Fitting a nanobody to a DUF86 protein

A surface that mixes oily and charged side chains poses a chemical problem for a binder. Covering the oily parts is favorable, but covering a charge strips away its water, a cost that a suitable partner has to repay. The mostly helical site on this target, a DUF86 domain-containing protein from Brevundimonas, presented such a mixture.

Target sequence: MSDEADANLIAEILDAAGRVKSYIATEGREGFMRQTQVYDAVCMNLLRTGECARFLSDGIKTRLPDIPWLDIVNLRNRVAHSYETLKPDVLWLIASISLPELDQALRSLDDV

Starting nanobody (VHH): QVQLVESGGALVQPGGSLRLSCAASGRISSIFDMRWYRQAPGKEREWVAYIVGLGNPTLYEDSVKGRFTISRDDARNTVYLQMNSLKPEDTAVYYCAAEVYRGGRSYDYWGQGTQVTVSS

Here is the predicted structure of the unmutated complex.
Amino acid sequence: MSDEADANLIAEILDAAGRVKSYIATEGREGFMRQTQVYDAVCMNLLRTGECARFLSDGIKTRLPDIPWLDIVNLRNRVAHSYETLKPDVLWLIASISLPELDQALRSLDDV
Amino acid sequence: QVQLVESGGALVQPGGSLRLSCAASGRISSIFDMRWYRQAPGKEREWVAYIVGLGNPTLYEDSVKGRFTISRDDARNTVYLQMNSLKPEDTAVYYCAAEVYRGGRSYDYWGQGTQVTVSS
């Protein structure tokens, strides 16, 4: 990383993704759907991810053009402002599929 | 406003194939999800398939898995439902729905529906 601010933001995203991975591995889809505490914890870390993505530089974002950065930022806004209308099935797909893909993409930058 | 327009509904024989399209138009920043639902006569509307904007993960209702495929064309804001091995029980009005971001807020929209009839 050539910018300390970007490195800190990436580390924050990786931490949030790691927590989500741990929560859903422990509780499964059923736990996510039935346990408010698990659901809230996942959503909070999705919010952290989107907030950090909002402040990532264009230098990082242009290196990962396949990542839908606008959608990640919009997810943060949805969690923050429309929490009661979130669709649990959609959040499950994001937590279990999309977030691991973001994690992998960000880690690929560290291999350069 | 945003409009969703379904197309491609038709009468088809059992075992046949059909592709539905749903185009979203209007003032859209991005799309959070796009979905297909169906409603058979005398039944409640049921979900069929979801595709999520973040990385395009998909989810299918059990009775359509392996037969139906949802996909999207991000450049055209269009979602497709490829329906193979069609059965009479697939007969329904198929509805497209989407949650879209517009001006930093999200809104839910529904299409008018397109009729699919599988006749033996």

All structures and binding outcomes here were computed, and it would take experiments to confirm them. Residues are numbered sequentially along each chain, not by an antibody scheme, and CDR1, CDR2 and CDR3 are the nanobody's binding loops. Each round mutated the best design so far, called the current lead. The first lead was the starting nanobody, which could not be placed reliably on the target.

1. The first round changed V to D at position 52, in CDR2, and scored below the starting design. Neither version had a dependable pose, so contacts could not explain the drop. The cost of putting a charge in place of a nonpolar side chain was one possible cause. V52 stayed.

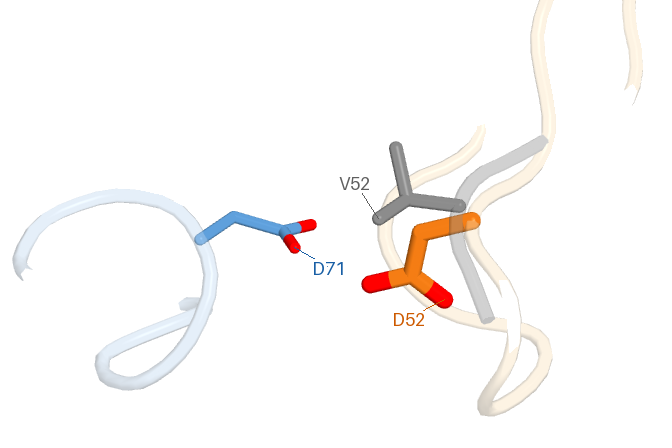
V to D at position 52 near target D71, with the old binder overlaid on the new pose, the old side chain gray, the new one orange and target residues blue. Here and below, any dashes link polar atoms that lie close in one sampled model; the discussion ignores those that don't recur across predictions.

2. Changing S to T at position 30, in CDR1, left the score about level with the current lead. Threonine keeps serine's hydroxyl and adds a methyl group. It rested against target N74, whereas the serine's placement had been uncertain, but this brought no clear advantage and the mutation was not kept.

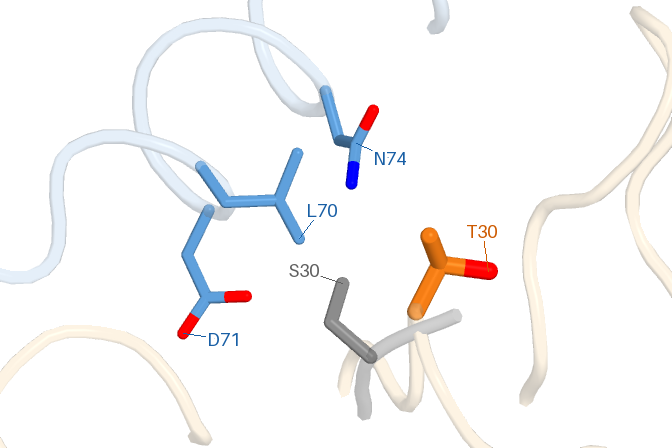
S to T at position 30, with target L70, D71 and N74.

3. In CDR3, Y to H at position 101 scored below the current lead. Histidine offered a smaller, more polar ring, but with neither design reliably docked, the loss could not be traced to a contact. The tyrosine remained.

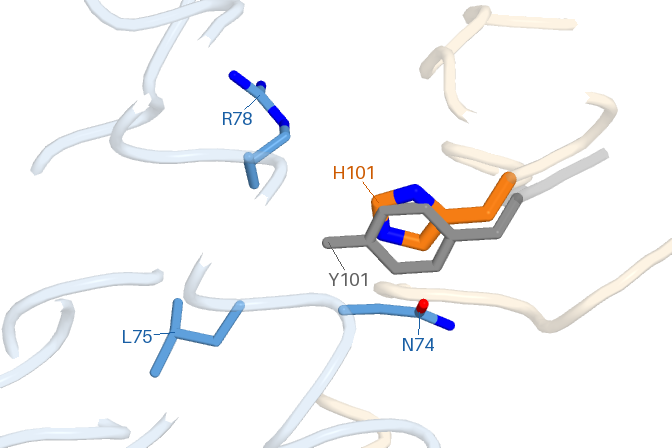
Y to H at position 101, with target N74, L75 and R78.

4. A variant with E to S at position 99, also in CDR3, scored below the current lead and was dropped. The mutation shortened the side chain and removed a negative charge. Either property may have been useful, though both poses were too uncertain to show how.

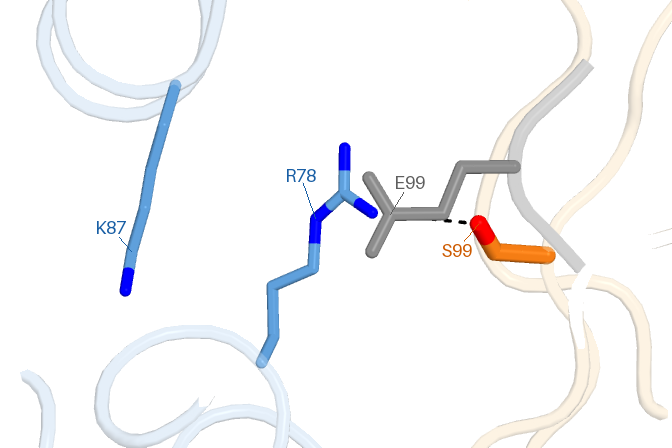
E to S at position 99, with target R78 and K87.

5. Reversing a charge in CDR1, R to E at position 35, put the score below the current lead's. There was no trustworthy picture of the interface before or after, so the cause stayed open. R35 was retained.

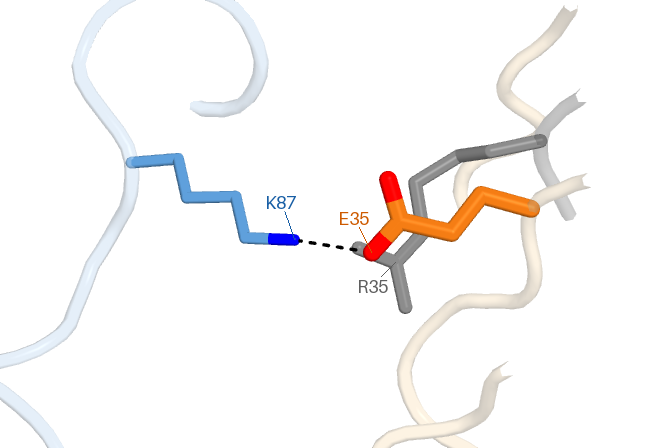
R to E at position 35, with target K87.

6. With L to K at position 59, in CDR2, the design scored below the current lead. As in round 1, a nonpolar side chain became charged, and neither version settled into a pose that could explain the result. The starting sequence was still the lead.

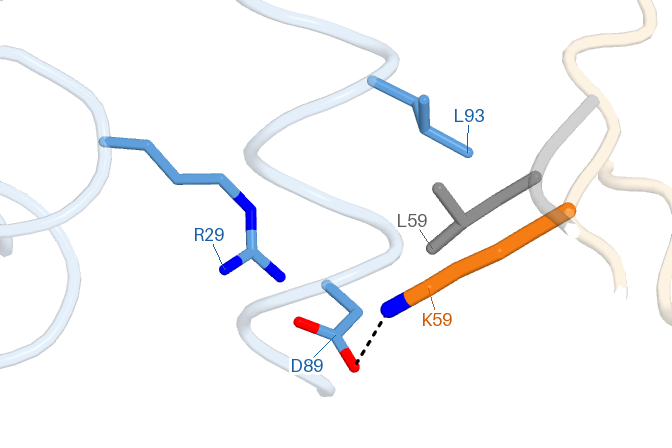
L to K at position 59, with target R29, D89 and L93.

7. Next came G to F at position 55, in CDR2, which scored far above the current lead. The previously uncertain complex now had a well-defined pose, with the new ring against target I67, P68, S98, E101 and L102. Glycine had no side chain to offer this partly hydrophobic patch, and phenylalanine probably anchored the loop by covering it. This variant became the lead.

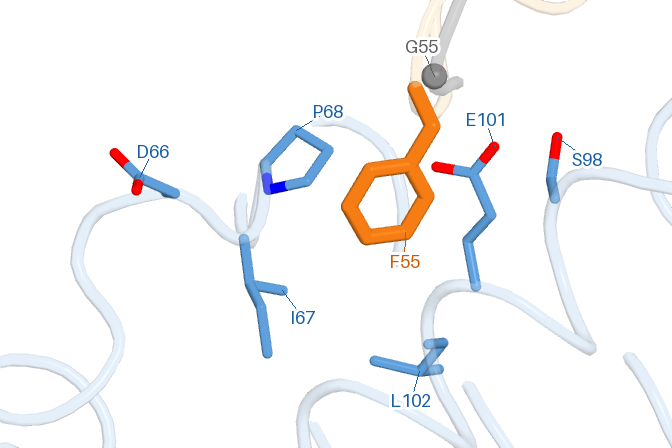
G to F at position 55, with target D66, I67, P68, S98, E101 and L102.

8. The CDR3 mutation G to H at position 104 scored about even with the current lead. Glycine had grazed target H81 and S82, while histidine grazed target N74. Elsewhere, binder L54 gained packing on target L75 and I94, and binder Y101 gained a hydrogen bond to target R78. However, binder V52 lost its packing on target I94, as did Y101 on target N77. The gains and losses may have cancelled, and G104 stayed.

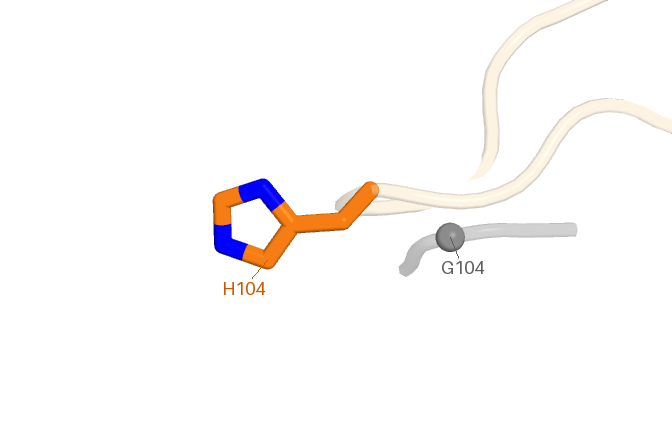
G to H at position 104, with the old binder overlaid on the new pose and no target residue near enough to draw.

9. The score hardly moved with G to K at position 53, in CDR2. Where glycine had only brushed target D71, lysine packed against it and formed a salt bridge. Such a pairing may only just repay the cost of shedding water and immobilizing a flexible side chain. The current lead kept its glycine.

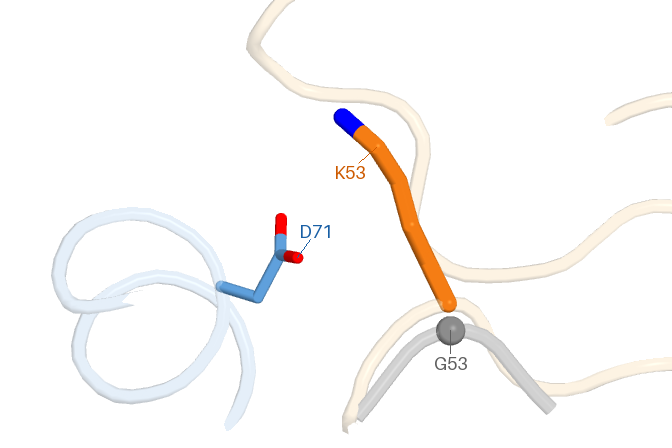
G to K at position 53, with target D71.

10. This round combined F to T at position 55 with P to G at position 57, and scored far below the current lead. In CDR2, F55 had covered the patch around target I67 and L102, while P57 had lain against target L93 and I97. The variant had no reliable pose and was discarded. Both mutations removed nonpolar surface, and glycine may also have loosened the loop, but their effects could not be separated.

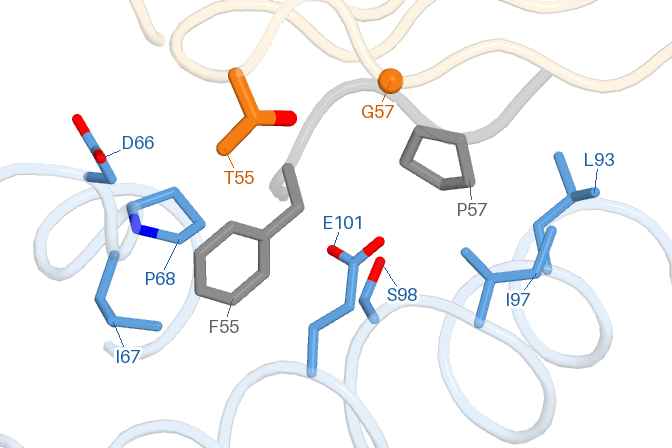
F to T at position 55 and P to G at position 57, with target residues including I67, P68, L93 and I97.

11. Together, Y to F at position 101 and S to P at position 106, both in CDR3, scored above the current lead. Tyrosine had packed against target N77 and R78, and phenylalanine lay against N74 and R78 instead. Serine had skimmed target R78, whereas proline rested on target H81. Losing the ring's hydroxyl or stiffening the loop could have helped, though this round alone could not say which. Both mutations were carried forward.

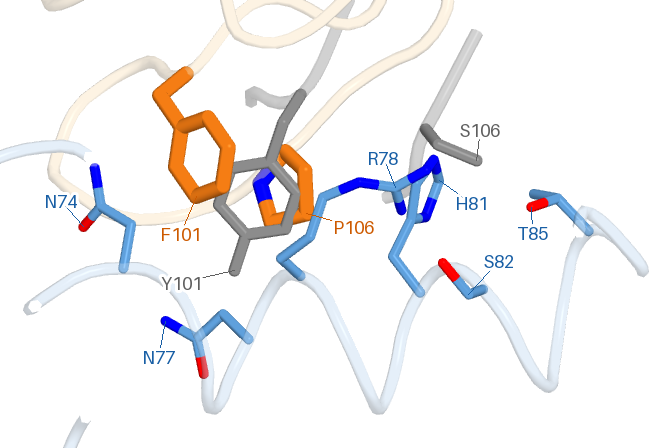
Y to F at position 101 and S to P at position 106, with target residues including N74, N77, R78 and H81.

12. Lengthening an acidic side chain in CDR1, D to E at position 33, roughly tied with the current lead. Aspartate had made only glancing contact with target K87 and V90. Glutamate reached far enough to pack against K87 and form a salt bridge, but its extra flexibility may have offset the gain. D33 was retained.

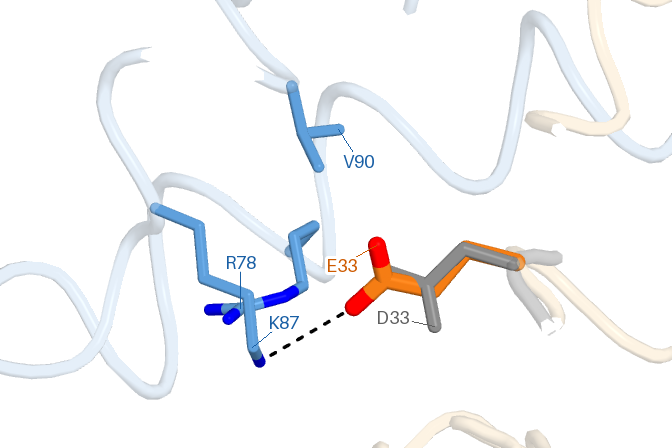
D to E at position 33, with target R78, K87 and V90.

13. After T to W at position 58, in CDR2, the design scored far below the current lead. Threonine had scarcely reached target L93, yet with tryptophan the nanobody could no longer be placed reliably. So light a contact did not explain so large a drop. The bulky ring may have disturbed the loop's shape, and the mutation was dropped.

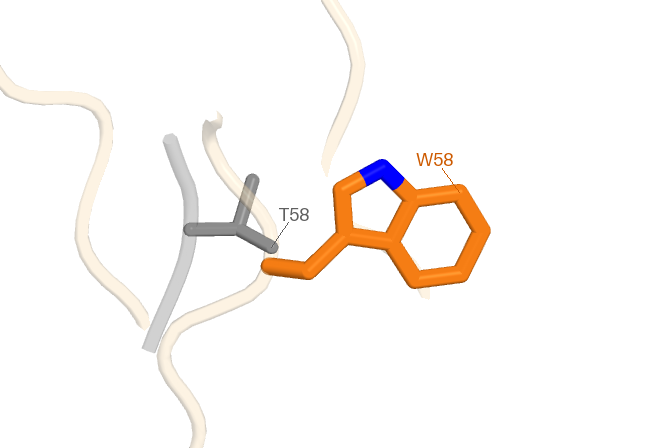
T to W at position 58, with the variant overlaid on the earlier pose and no target residue near enough to draw.

14. An exchange of isomers in CDR2, L to I at position 54, scored above the current lead. Leucine had packed against target P68, D71, I72 and S98. Isoleucine traded P68 for L75 and kept the rest, including a backbone hydrogen bond to S98. Branching closer to the backbone probably suited the shape of this helical surface better. The I54 variant took over as the lead.

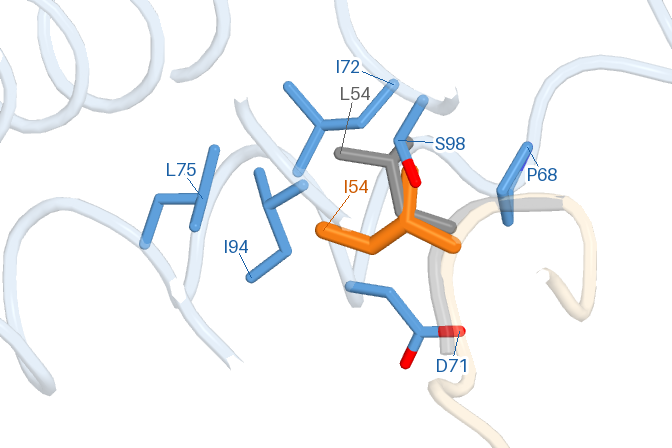
L to I at position 54, with target P68, D71, I72, L75, I94 and S98.

15. Restoring the original residue with F to G at position 55 sent the score far below the current lead's. The ring that had covered target I67, P68, S98, E101 and L102 was gone, and the pose became uncertain again. This mirrored round 7 and suggested that the intervening improvements could not replace that anchor. F55 stayed.

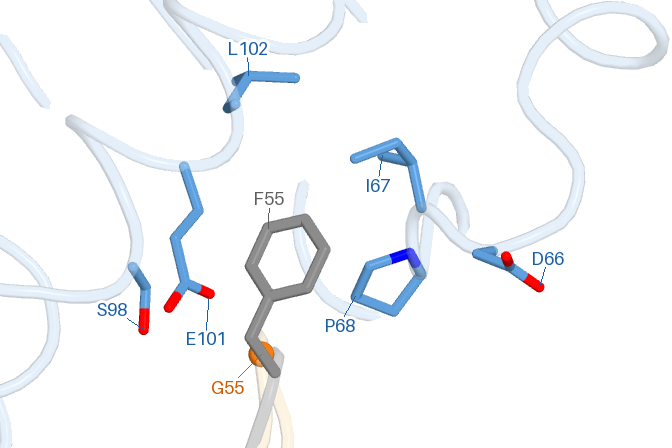
F to G at position 55, with target D66, I67, P68, S98, E101 and L102.

16. Pairing S to Y at position 30 with I to N at position 54 gave a design that scored far below the current lead. In CDR1, S30 had packed against target L70 and hydrogen-bonded to N74. In CDR2, I54 had sat against target D71, I72, L75 and S98. No dependable pose remained. Tyrosine might have crowded its site, or polar asparagine might have suited nonpolar neighbors poorly, but neither was tested alone. Both were discarded.

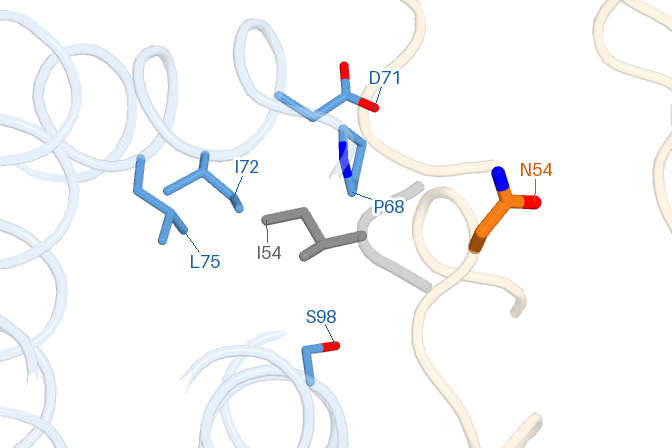
I to N at position 54, with the variant overlaid on the earlier pose beside target P68, D71, I72, L75 and S98.

17. On its own, P to L at position 57 scored far below the current lead. Proline had rested on target L93 and I97, and the leucine variant could not be docked with confidence. Since leucine is also hydrophobic, proline's compact shape or its restraint on the CDR2 backbone probably mattered. P57 was kept.

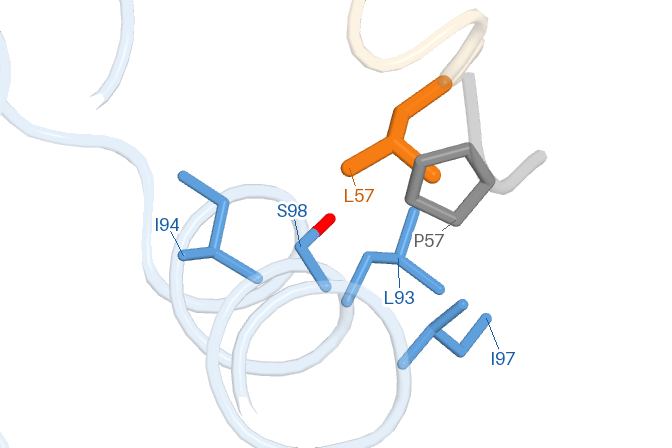
P to L at position 57, with target L93, I94, I97 and S98.

18. Returning a hydroxyl to CDR3, F to Y at position 101, scored far below the current lead. Both rings packed against target N74 and R78, and tyrosine even added a hydrogen bond to the backbone of N74. The contacts alone did not explain the loss, though the hydroxyl may have cost more to bury than its bond returned. This round isolated one mutation from round 11 and supported keeping F101 in this background.

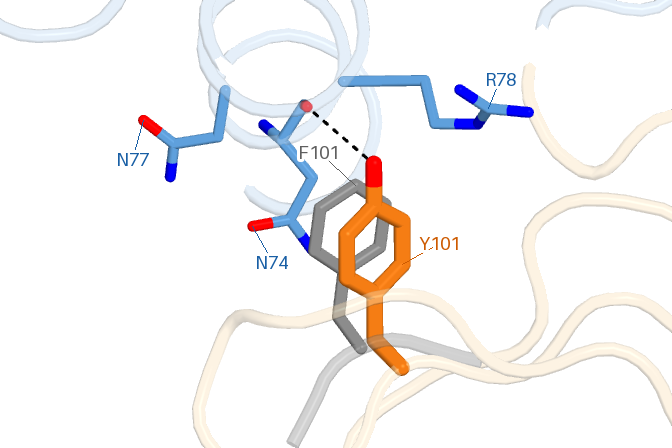
F to Y at position 101, with target N74, N77 and R78.

19. The CDR2 mutation G to L at position 53 scored far below the current lead and was not kept. Both residues only brushed target P68 and D71, but elsewhere binder D33 lost its packing on target V90. Size alone was an unlikely cause, since lysine had been tolerated here in an earlier lead. Branched leucine, unable to pair with D71, may have shifted the loops without offering anything in return.

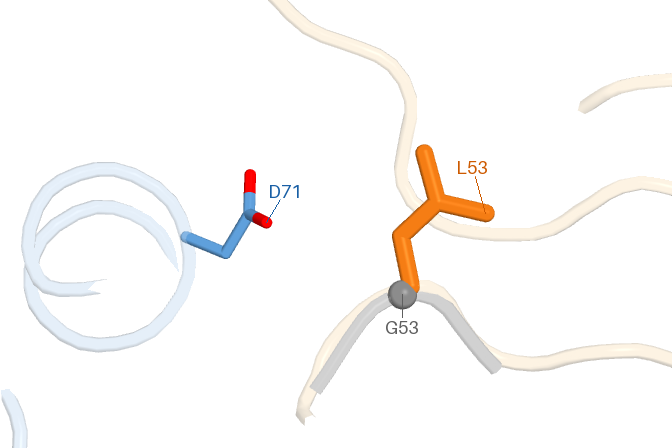
G to L at position 53, with target D71.

The best design overall was the lead from round 14. It carried L to I at position 54, G to F at position 55, Y to F at position 101 and S to P at position 106. It scored far above the starting nanobody and had a confidently predicted interface.

Final sequence: QVQLVESGGALVQPGGSLRLSCAASGRISSIFDMRWYRQAPGKEREWVAYIVGIFNPTLYEDSVKGRFTISRDDARNTVYLQMNSLKPEDTAVYYCAAEVFRGGRPYDYWGQGTQVTVSS

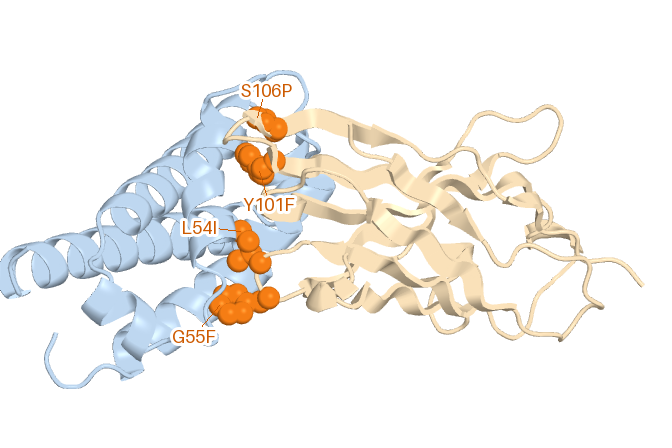
The whole final complex, with the target pale blue, the binder pale orange and the side chains that differ from the start as orange spheres.

Above all, the predictions favored a closely fitted, nonpolar CDR2. That meant phenylalanine at position 55 for the patch around target I67, P68 and L102, isoleucine at 54 against target I72 and L75, and proline at 57 on target L93 and I97. In the final model, binder V52 and L59 also lay against target L93, which may explain why charges fared poorly at those positions. Binder F32, never mutated, extended the packing over target L75, V90 and I94.

Around that core, the favored design met the target's basic residues with acids. Binder E99 formed salt bridges with target R78 and K87, and binder D33 paired with K87. Binder R35 was preferred to glutamate in the starting design despite ending up near that same lysine, so charge matching alone was an incomplete guide. The predictions also favored phenylalanine at position 101 against target N74 and R78, and accepted a small hydroxyl-bearing residue at 30. Binder P106 lay on target R78 and H81, although its own contribution was never isolated.

The changes to avoid, by these predictions, were removing the ring at binder position 55, replacing the proline at 57, losing the acid at 99, and introducing tryptophan at 58, leucine at 53 or a more polar ring at 101. Extra salt bridges from positions 33 and 53 brought no clear benefit. The clearest gains in predicted binding came from nonpolar side chains whose shapes suited the target's surface.